# Mutating a minibinder against the phosphatase YwlE

The target was YwlE, a bacterial low molecular weight protein-tyrosine-phosphatase.

Target sequence: MKLLFLCTGNYYRSRYAEILFNAQAERLGLPWRAESRGLALDPRNPGPMSRHTMAALREEAIQFEEHLRLPLPVTAGDFAAADKVVAVKEAEHRQLIESQFAEWLPRVEFWHVHDVDYCGPEEALPHLQREVASLVERLRSDQT

Starting binder: SEYLDYQVEVLEEYPDEFLELMFEALREKVPGADPEDFEGMTFREKVVFFALNLPEKFEEVFRKLEKRANQ

A model of the two together, with the target as the first chain:
């Protein structure tokens, strides 16, 4: 089963959600694996992911060496391959999906996790962690 | 992996040259790339990053430095 996380840049929020989900799914034997993509990449983002994402993953002792790829844009193929799609902030992502991928919009679950520009990582990352944990529990319960 | 451990060991003999060549190549894909943006990564993590994202250039640079290390 494939889970697709979306944010704007595929650098901060969707990368954290993807890697955290995969660590929890593996620990729990859940047959779901996440990937992540961006709706509008920022060419100023030079590396694999935000230093805030890496710092949180290190603090949680979650390995991320295999996730050190550059940000990737979402394609229609990514939507088609996904069994579930989550966009982490409706206020930002609904319009981007409507303009580029309107036919896929009914399949998207929206969260309301703010970017660092709106609040610091000390608020955004714990909120995202709670949403990922809730999703993991829903998917685990649906498997039983 | 064991092979990755070997590659890191070789590249650690020439860390500044490896990084200089790889960042030069990275700037072709990411024009704003700066070594400062990667300061939070370990040397091993940088090796993995370049092997994943610039595999052809990584192999070229690795083979050059491996040959020098074996002289």
């Amino acid at each position: 089963m494939k889970l697709l996380f979306l944010c704007t840049g595929n650098y901060y929020r969707s990368r954290y959600a993807e890697i955290l989900f995969n660590a929890q799914a593996e620990r729990l034997g859940l047959p779901w694996r996440a990937e992540s993509r961006g709706l509008a990449l920022d060419p100023r983002n030079p590396g694999p992911m935000s230093r805030h994402t890496m710092a949180a993953l290190r603090e949680e002792a979650i390995q991320f060496e295999e996730h050190l790829r550059l940000p990737l844009p979402v394609t229609a193929g990514d939507f088609a391959a996904a069994d579930k799609v989550v966009a982490v902030k409706e206020a930002e992502h609904r319009q981007l999906i409507e303009s580029q991928f309107a036919e896929w919009l009914p399949r998207v679950e929206f969260w309301h996790v703010h970017d660092v520009d709106y609040c610091g990582p000390e608020e955004a990352l714990p909120h995202l962690q709670r949403e990922v944990a809730s999703l993991v529990e829903r998917l685990r319960s649906d498997q039983t | 992996s064991e092979y990755l451990d070997y590659q890191v060991e070789v590249l650690e003999e020439y860390p500044d040259e490896f990084l200089e060549l790889m960042f030069e190549a990275l700037r072709e894909k990411v024009p704003g790339a700066d070594p400062e943006d990667f300061e939070g990564m370990t040397f091993r993590e940088k090796v993995v990053f370049f092997a994943l994202n610039l595999p052809e250039k990584f192999e070229e640079v690795f083979r050059k430095l491996e040959k020098r290390a074996n002289q």

All structures and binding changes come from how a prediction model built and rated each variant's interface, not from measurement.

## Round 1

The binder mutations were F to V at position 38, M to I at 41, E to V at 45 and F to L at 49. The original residues covered target P46–P48, M54, F64, L68 and L70, and E45 formed a salt bridge with target R58.

The calculation strongly disfavored the variant and gave no reliable pose. Losing two rings and a charge pair together probably removed too much of the interface.

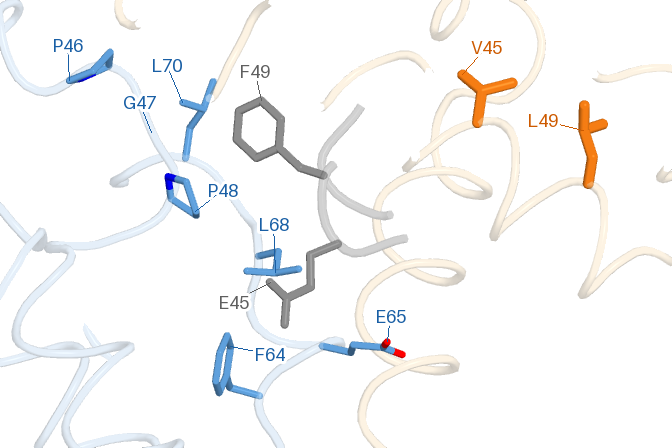
F to L at 49 and E to V at 45, overlaid on the earlier pose near target P48, F64 and L68, with old side chains gray, new ones orange and target residues blue. These views use one predicted model apiece and draw its polar contacts as dashes; a bond that most other predictions lack is treated as absent in the text.

## Round 2

Next came S to Q at position 1, L to M at 52, L to F at 54 and F to L at 62. Only L52 had a steady contact, with target L68.

Predicted binding was essentially unchanged, so the starting sequence remained the working design. M52 reached target E66, L68 and R69, and F54 grazed target L70, perhaps offsetting contacts lost by binder V30 and M41.

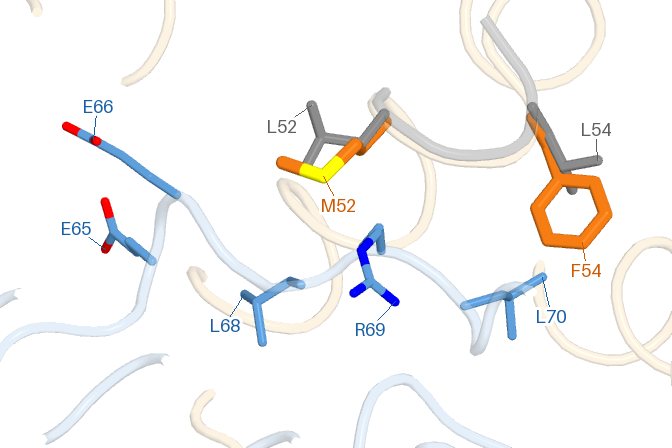
L to M at 52 and L to F at 54, beside target E66 and L68–L70.

## Round 3

E to W at position 45 was paired with L to W at 52. Both old residues touched target L68, and E45 also met F64 and R58.

The variant was predicted to bind far more weakly. Its placement was uncertain, but crowding and the missing salt bridge are plausible causes.

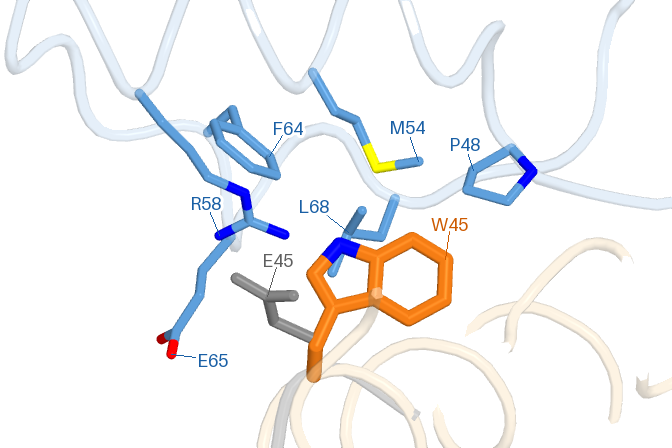
E to W at 45, overlaid on the earlier pose near target R58, F64 and L68.

## Round 4

This round combined L to M at position 26, E to Q at 45, L to F at 52 and N to R at 53. On the target, L26 had grazed P46, E45 paired with R58, L52 touched L68, and N53 hydrogen-bonded to the backbone of L68 and L70.

The predicted effect was strongly negative, with no dependable pose. Glutamine lacks glutamate's charge and arginine is much longer than asparagine, so both polar anchors may have suffered.

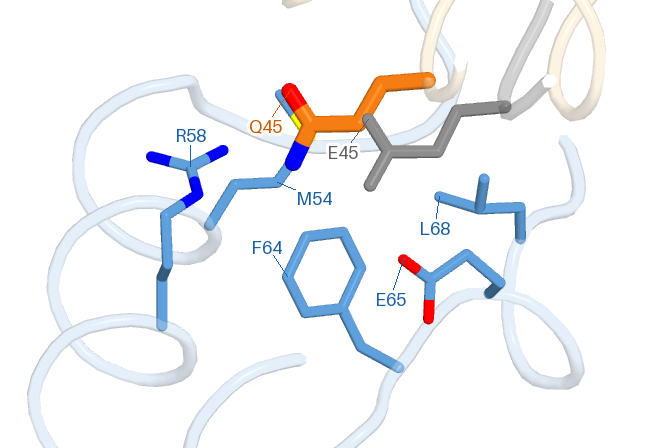
E to Q at 45, near target R58, F64 and L68.

## Round 5

The mutations were A to V at position 25, V to F at 30, D to F at 37 and K to R at 67. V30 and D37 had touched target P46, V30 also met L70, and the others had no steady contact.

This set was predicted to improve binding and became the working design. F37 spread across target P46–P48, R51 and M54, while F30 kept only L70. New hydrogen bonds linked the backbones of binder D34 and E36 to target P46 and R51, respectively. Broader coverage probably helped, though no mutation was tested alone.

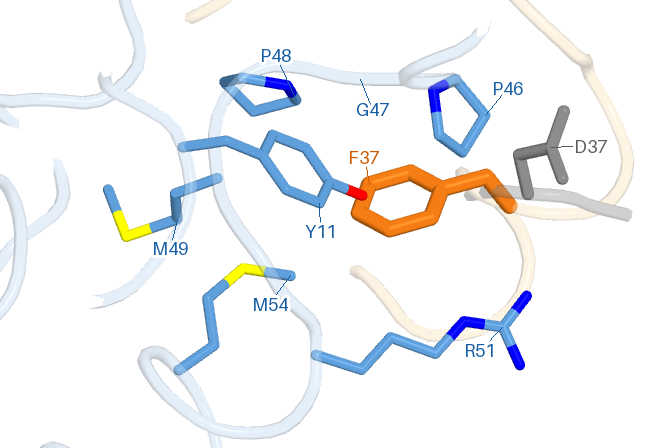
D to F at 37, beside target P46–P48, R51 and M54.

## Round 6

L to I at position 26 came with F to L at 30, F to I at 38 and L to Y at 52. L26 had no steady contact, while the others touched target L70, G47/P48 and L68, respectively.

The combination was predicted to diminish binding sharply and could not be placed reliably. Less aromatic surface in the binder loop, or extra bulk at 52, could be responsible.

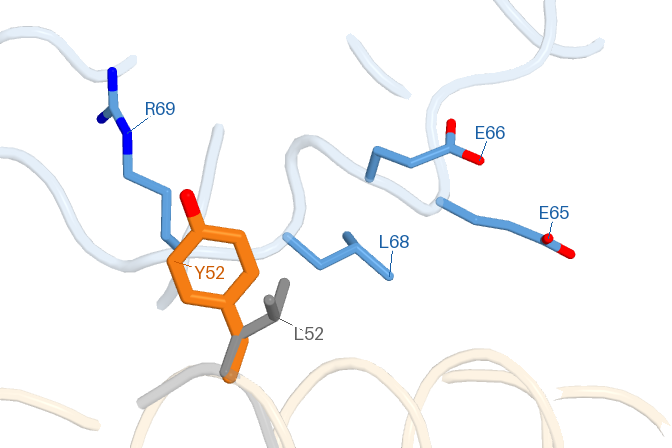
L to Y at 52, near target E65, L68 and R69.

## Round 7

E to F at position 45 and N to F at 53 replaced the partners of target R58 and the target L68/L70 backbone.

The pair was heavily disfavored by the calculation. No trustworthy pose emerged, plausibly because phenylalanine side chains supply neither a salt bridge nor those hydrogen bonds.

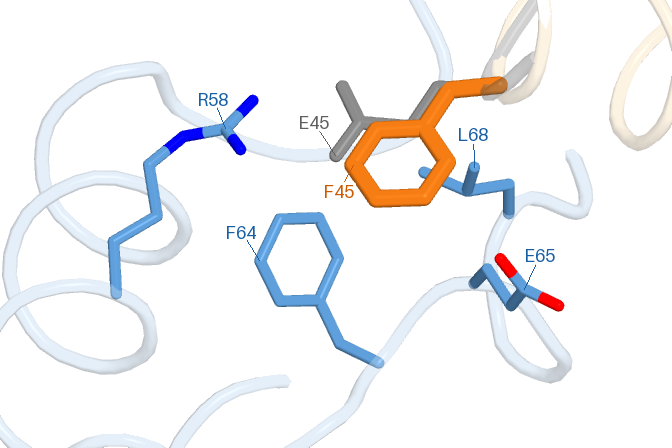
E to F at 45, overlaid on the earlier pose near target R58 and F64.

## Round 8

R to F at position 44 and E to A at 45 changed the residues salt-bridged to target E65 and R58, respectively.

Much weaker binding was predicted, without a settled pose. These complementary charges may help orient the binder's third helix.

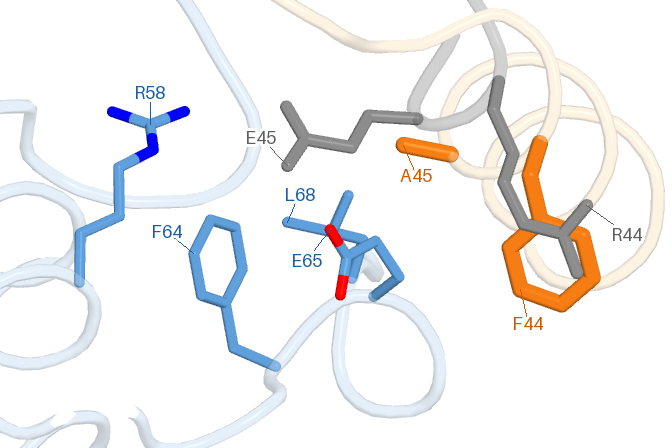
R to F at 44 and E to A at 45, near target R58 and E65.

## Round 9

This variant carried L to T at position 4, G to K at 32, F to V at 37 and V to A at 48. On the target, L4 had grazed E65, G32 skimmed P43–P46, F37 covered P46–P48, R51 and M54, and V48 rested against E65.

It was predicted to impair binding. V37 shifted to target Y11 and N45–G47, and K32 met P43. T4 lost contact and A48 only brushed target E65 and L68, so thinner packing there may have contributed.

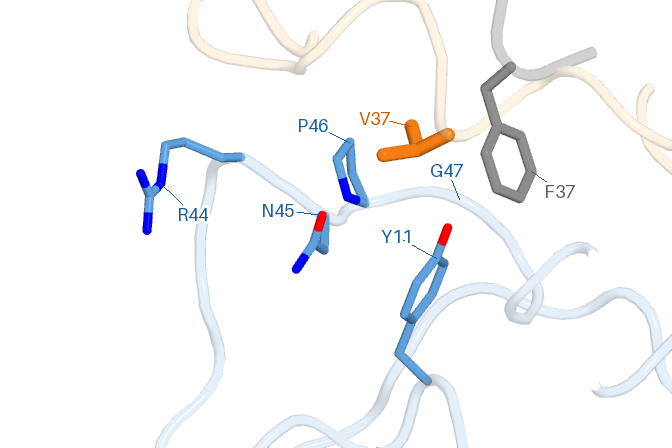
F to V at 37 near target Y11, N45 and P46, with the old binder overlaid on the new pose.

## Round 10

F to W at position 37 accompanied L to Y at 52. F37 had covered target P46–P48, R51 and M54, and L52 touched target L68.

The calculation strongly disfavored the result. W37 kept those contacts and added a hydrogen bond to target Y11, while Y52 traded target L68 for R69. Suspicion falls on Y52, since every variant with a ring there fared badly, but W37 cannot be cleared.

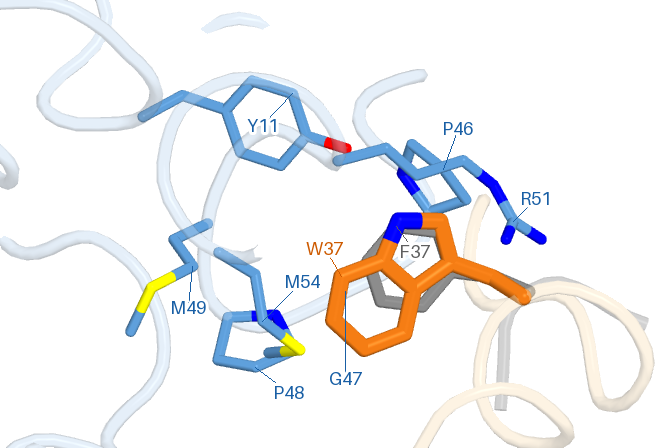
F to W at 37, beside target Y11, P46–P48 and R51.

## Round 11

G to T at position 32 was combined with F to V at 37. G32 had skimmed target P43–P46, and F37 lay over target P46–P48, R51 and M54.

The pair was predicted to boost binding and was carried forward. V37 contacted target Y11, N45 and P46, and T32 grazed target P43 and R44. The hydrogen bonds gained in round 5 disappeared, but binder L26, F30 and A33 closed around target P46, suggesting a snugger fit. Round 9 also contained V37, so its value apparently depended on the accompanying mutations.

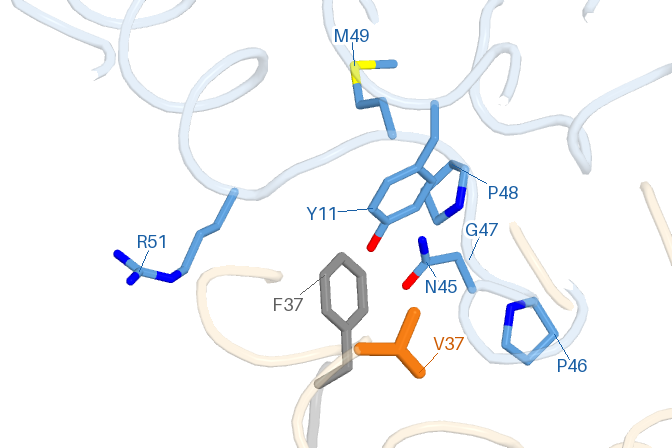
F to V at 37, near target Y11, N45 and P46.

## Round 12

The mutations were L to M at position 26 and V to A at 37. Both old residues touched target P46, and V37 also reached Y11 and N45.

The predicted effect was large and negative. Both replacements still met target P46, but A37 lost Y11 and N45, suggesting that alanine was too short.

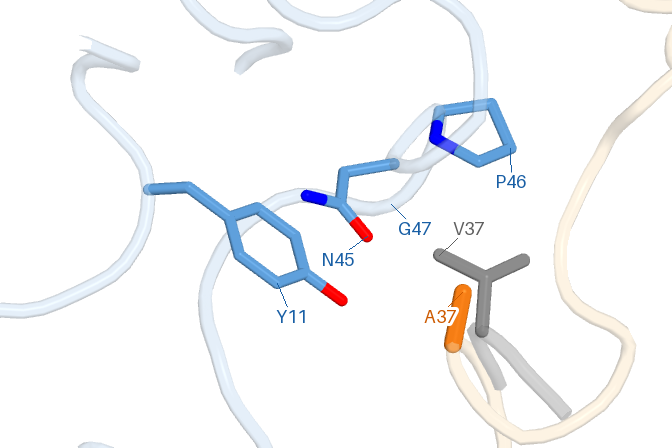
V to A at 37, near target Y11, N45 and P46.

## Round 13

Y to R at position 3 joined T to G at 32, M to L at 41 and L to F at 65. T32 had grazed target P43 and R44, M41 touched target P48 and M54, and the others lacked steady contacts.

The variant was predicted to bind much more weakly. L41 kept its partners, but binder L26 and F30 left target P46, and binder D34 lost a backbone hydrogen bond to target R44. Glycine may have loosened the loop, though its effect was not isolated.

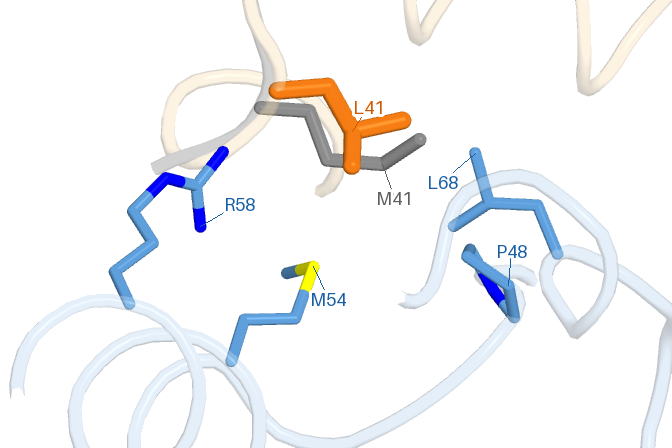
M to L at 41, beside target P48 and M54.

## Round 14

This round tried L to V at position 4, A to E at 33, E to D at 45 and V to L at 48. On the target, L4 had grazed E65, A33 touched P46, E45 paired with R58, and V48 met E65 and L68.

These were predicted to impair binding severely, leaving the pose uncertain. Aspartate may reach target R58 poorly, and a charge at 33 may disrupt packing around the proline.

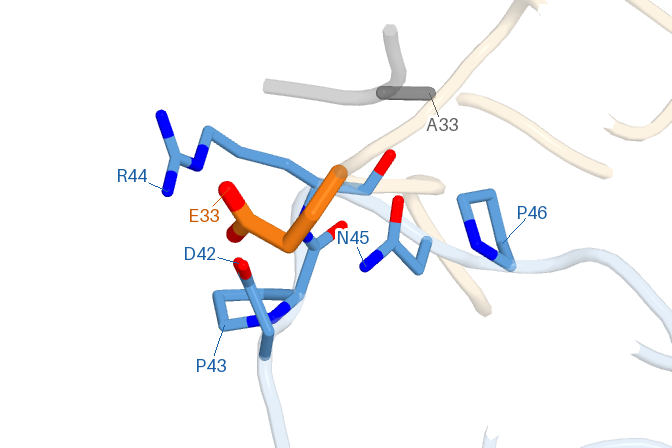
A to E at 33, overlaid on the earlier pose near target D42–P46.

## Round 15

T to G at position 32 came with V to M at 37, M to L at 41 and K to P at 46. The first three had been near target P43/R44, Y11/N45/P46 and P48/M54, respectively. Binder K46 had no steady contact.

The calculation heavily disfavored this set and found no convincing pose. Proline could distort the binder's third helix, and the two mutations shared with round 13 are also suspects.

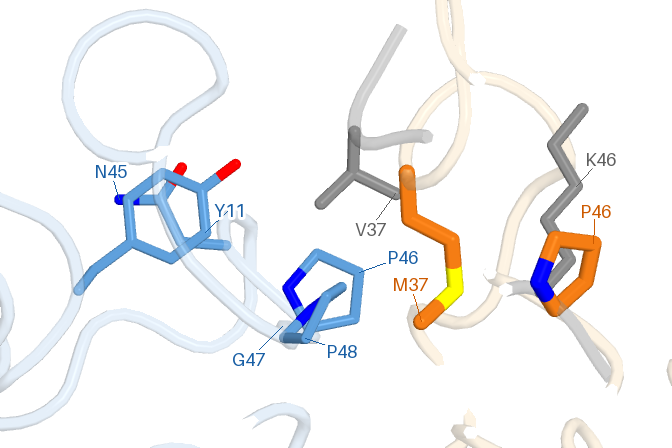
V to M at 37 and K to P at 46, with target Y11 and N45–P48.

## Round 16

L to Y at position 4 was paired with F to Y at 30. L4 had grazed target E65, and F30 touched target P46 and L70.

The predicted effect was about neutral, and neither mutation was kept. Y4 still grazed target E65, Y30 retained only P46, and binder L52 lost target R69. The contacts do not explain why those losses were tolerated.

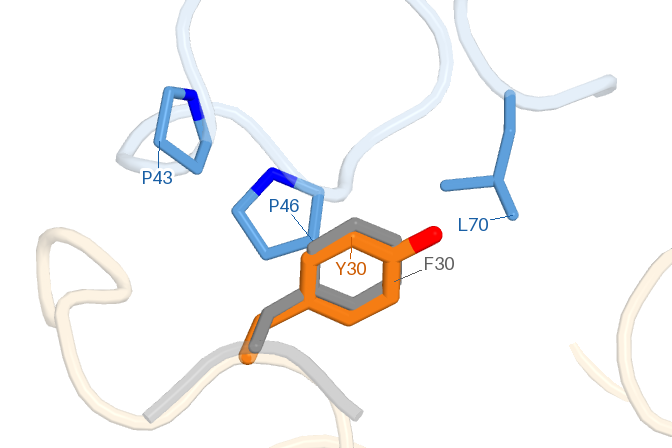
F to Y at 30, near target P43, P46 and L70.

## The resulting design and what the target wants

The best design came from round 11 and was predicted to bind far more tightly than the start. It carried A to V at position 25, V to F at 30, G to T at 32, D to V at 37 and K to R at 67.

Final binder: SEYLDYQVEVLEEYPDEFLELMFEVLREKFPTADPEVFEGMTFREKVVFFALNLPEKFEEVFRKLERRANQ

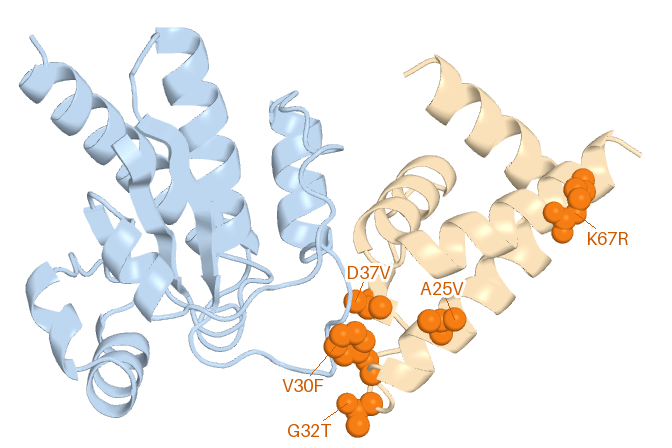
The final complex, with the target pale blue, the binder pale orange and side chains that differ from the start as orange spheres.

The predictions favored a hydrophobic cradle for target P46, built from binder L26, F30, A33 and V37. The valine also reached target Y11 and N45, and did best alongside T32. Binder F38, M41 and F49 extended the nonpolar surface over target G47, P48, M54, L68 and L70, with V48 and an aliphatic residue at 52 against L68.

They also favored keeping the polar anchors: binder R44 opposite target E65, binder E45 opposite target R58, and binder N53 on the target L68/L70 backbone.

Mutations always came in groups, so individual blame remains an inference. Still, the calculations argued against replacing E45 or N53, putting a ring at 52, shrinking F38 or F49, trimming 37 to alanine, branching the side chain at 41, or placing proline in the contact helix.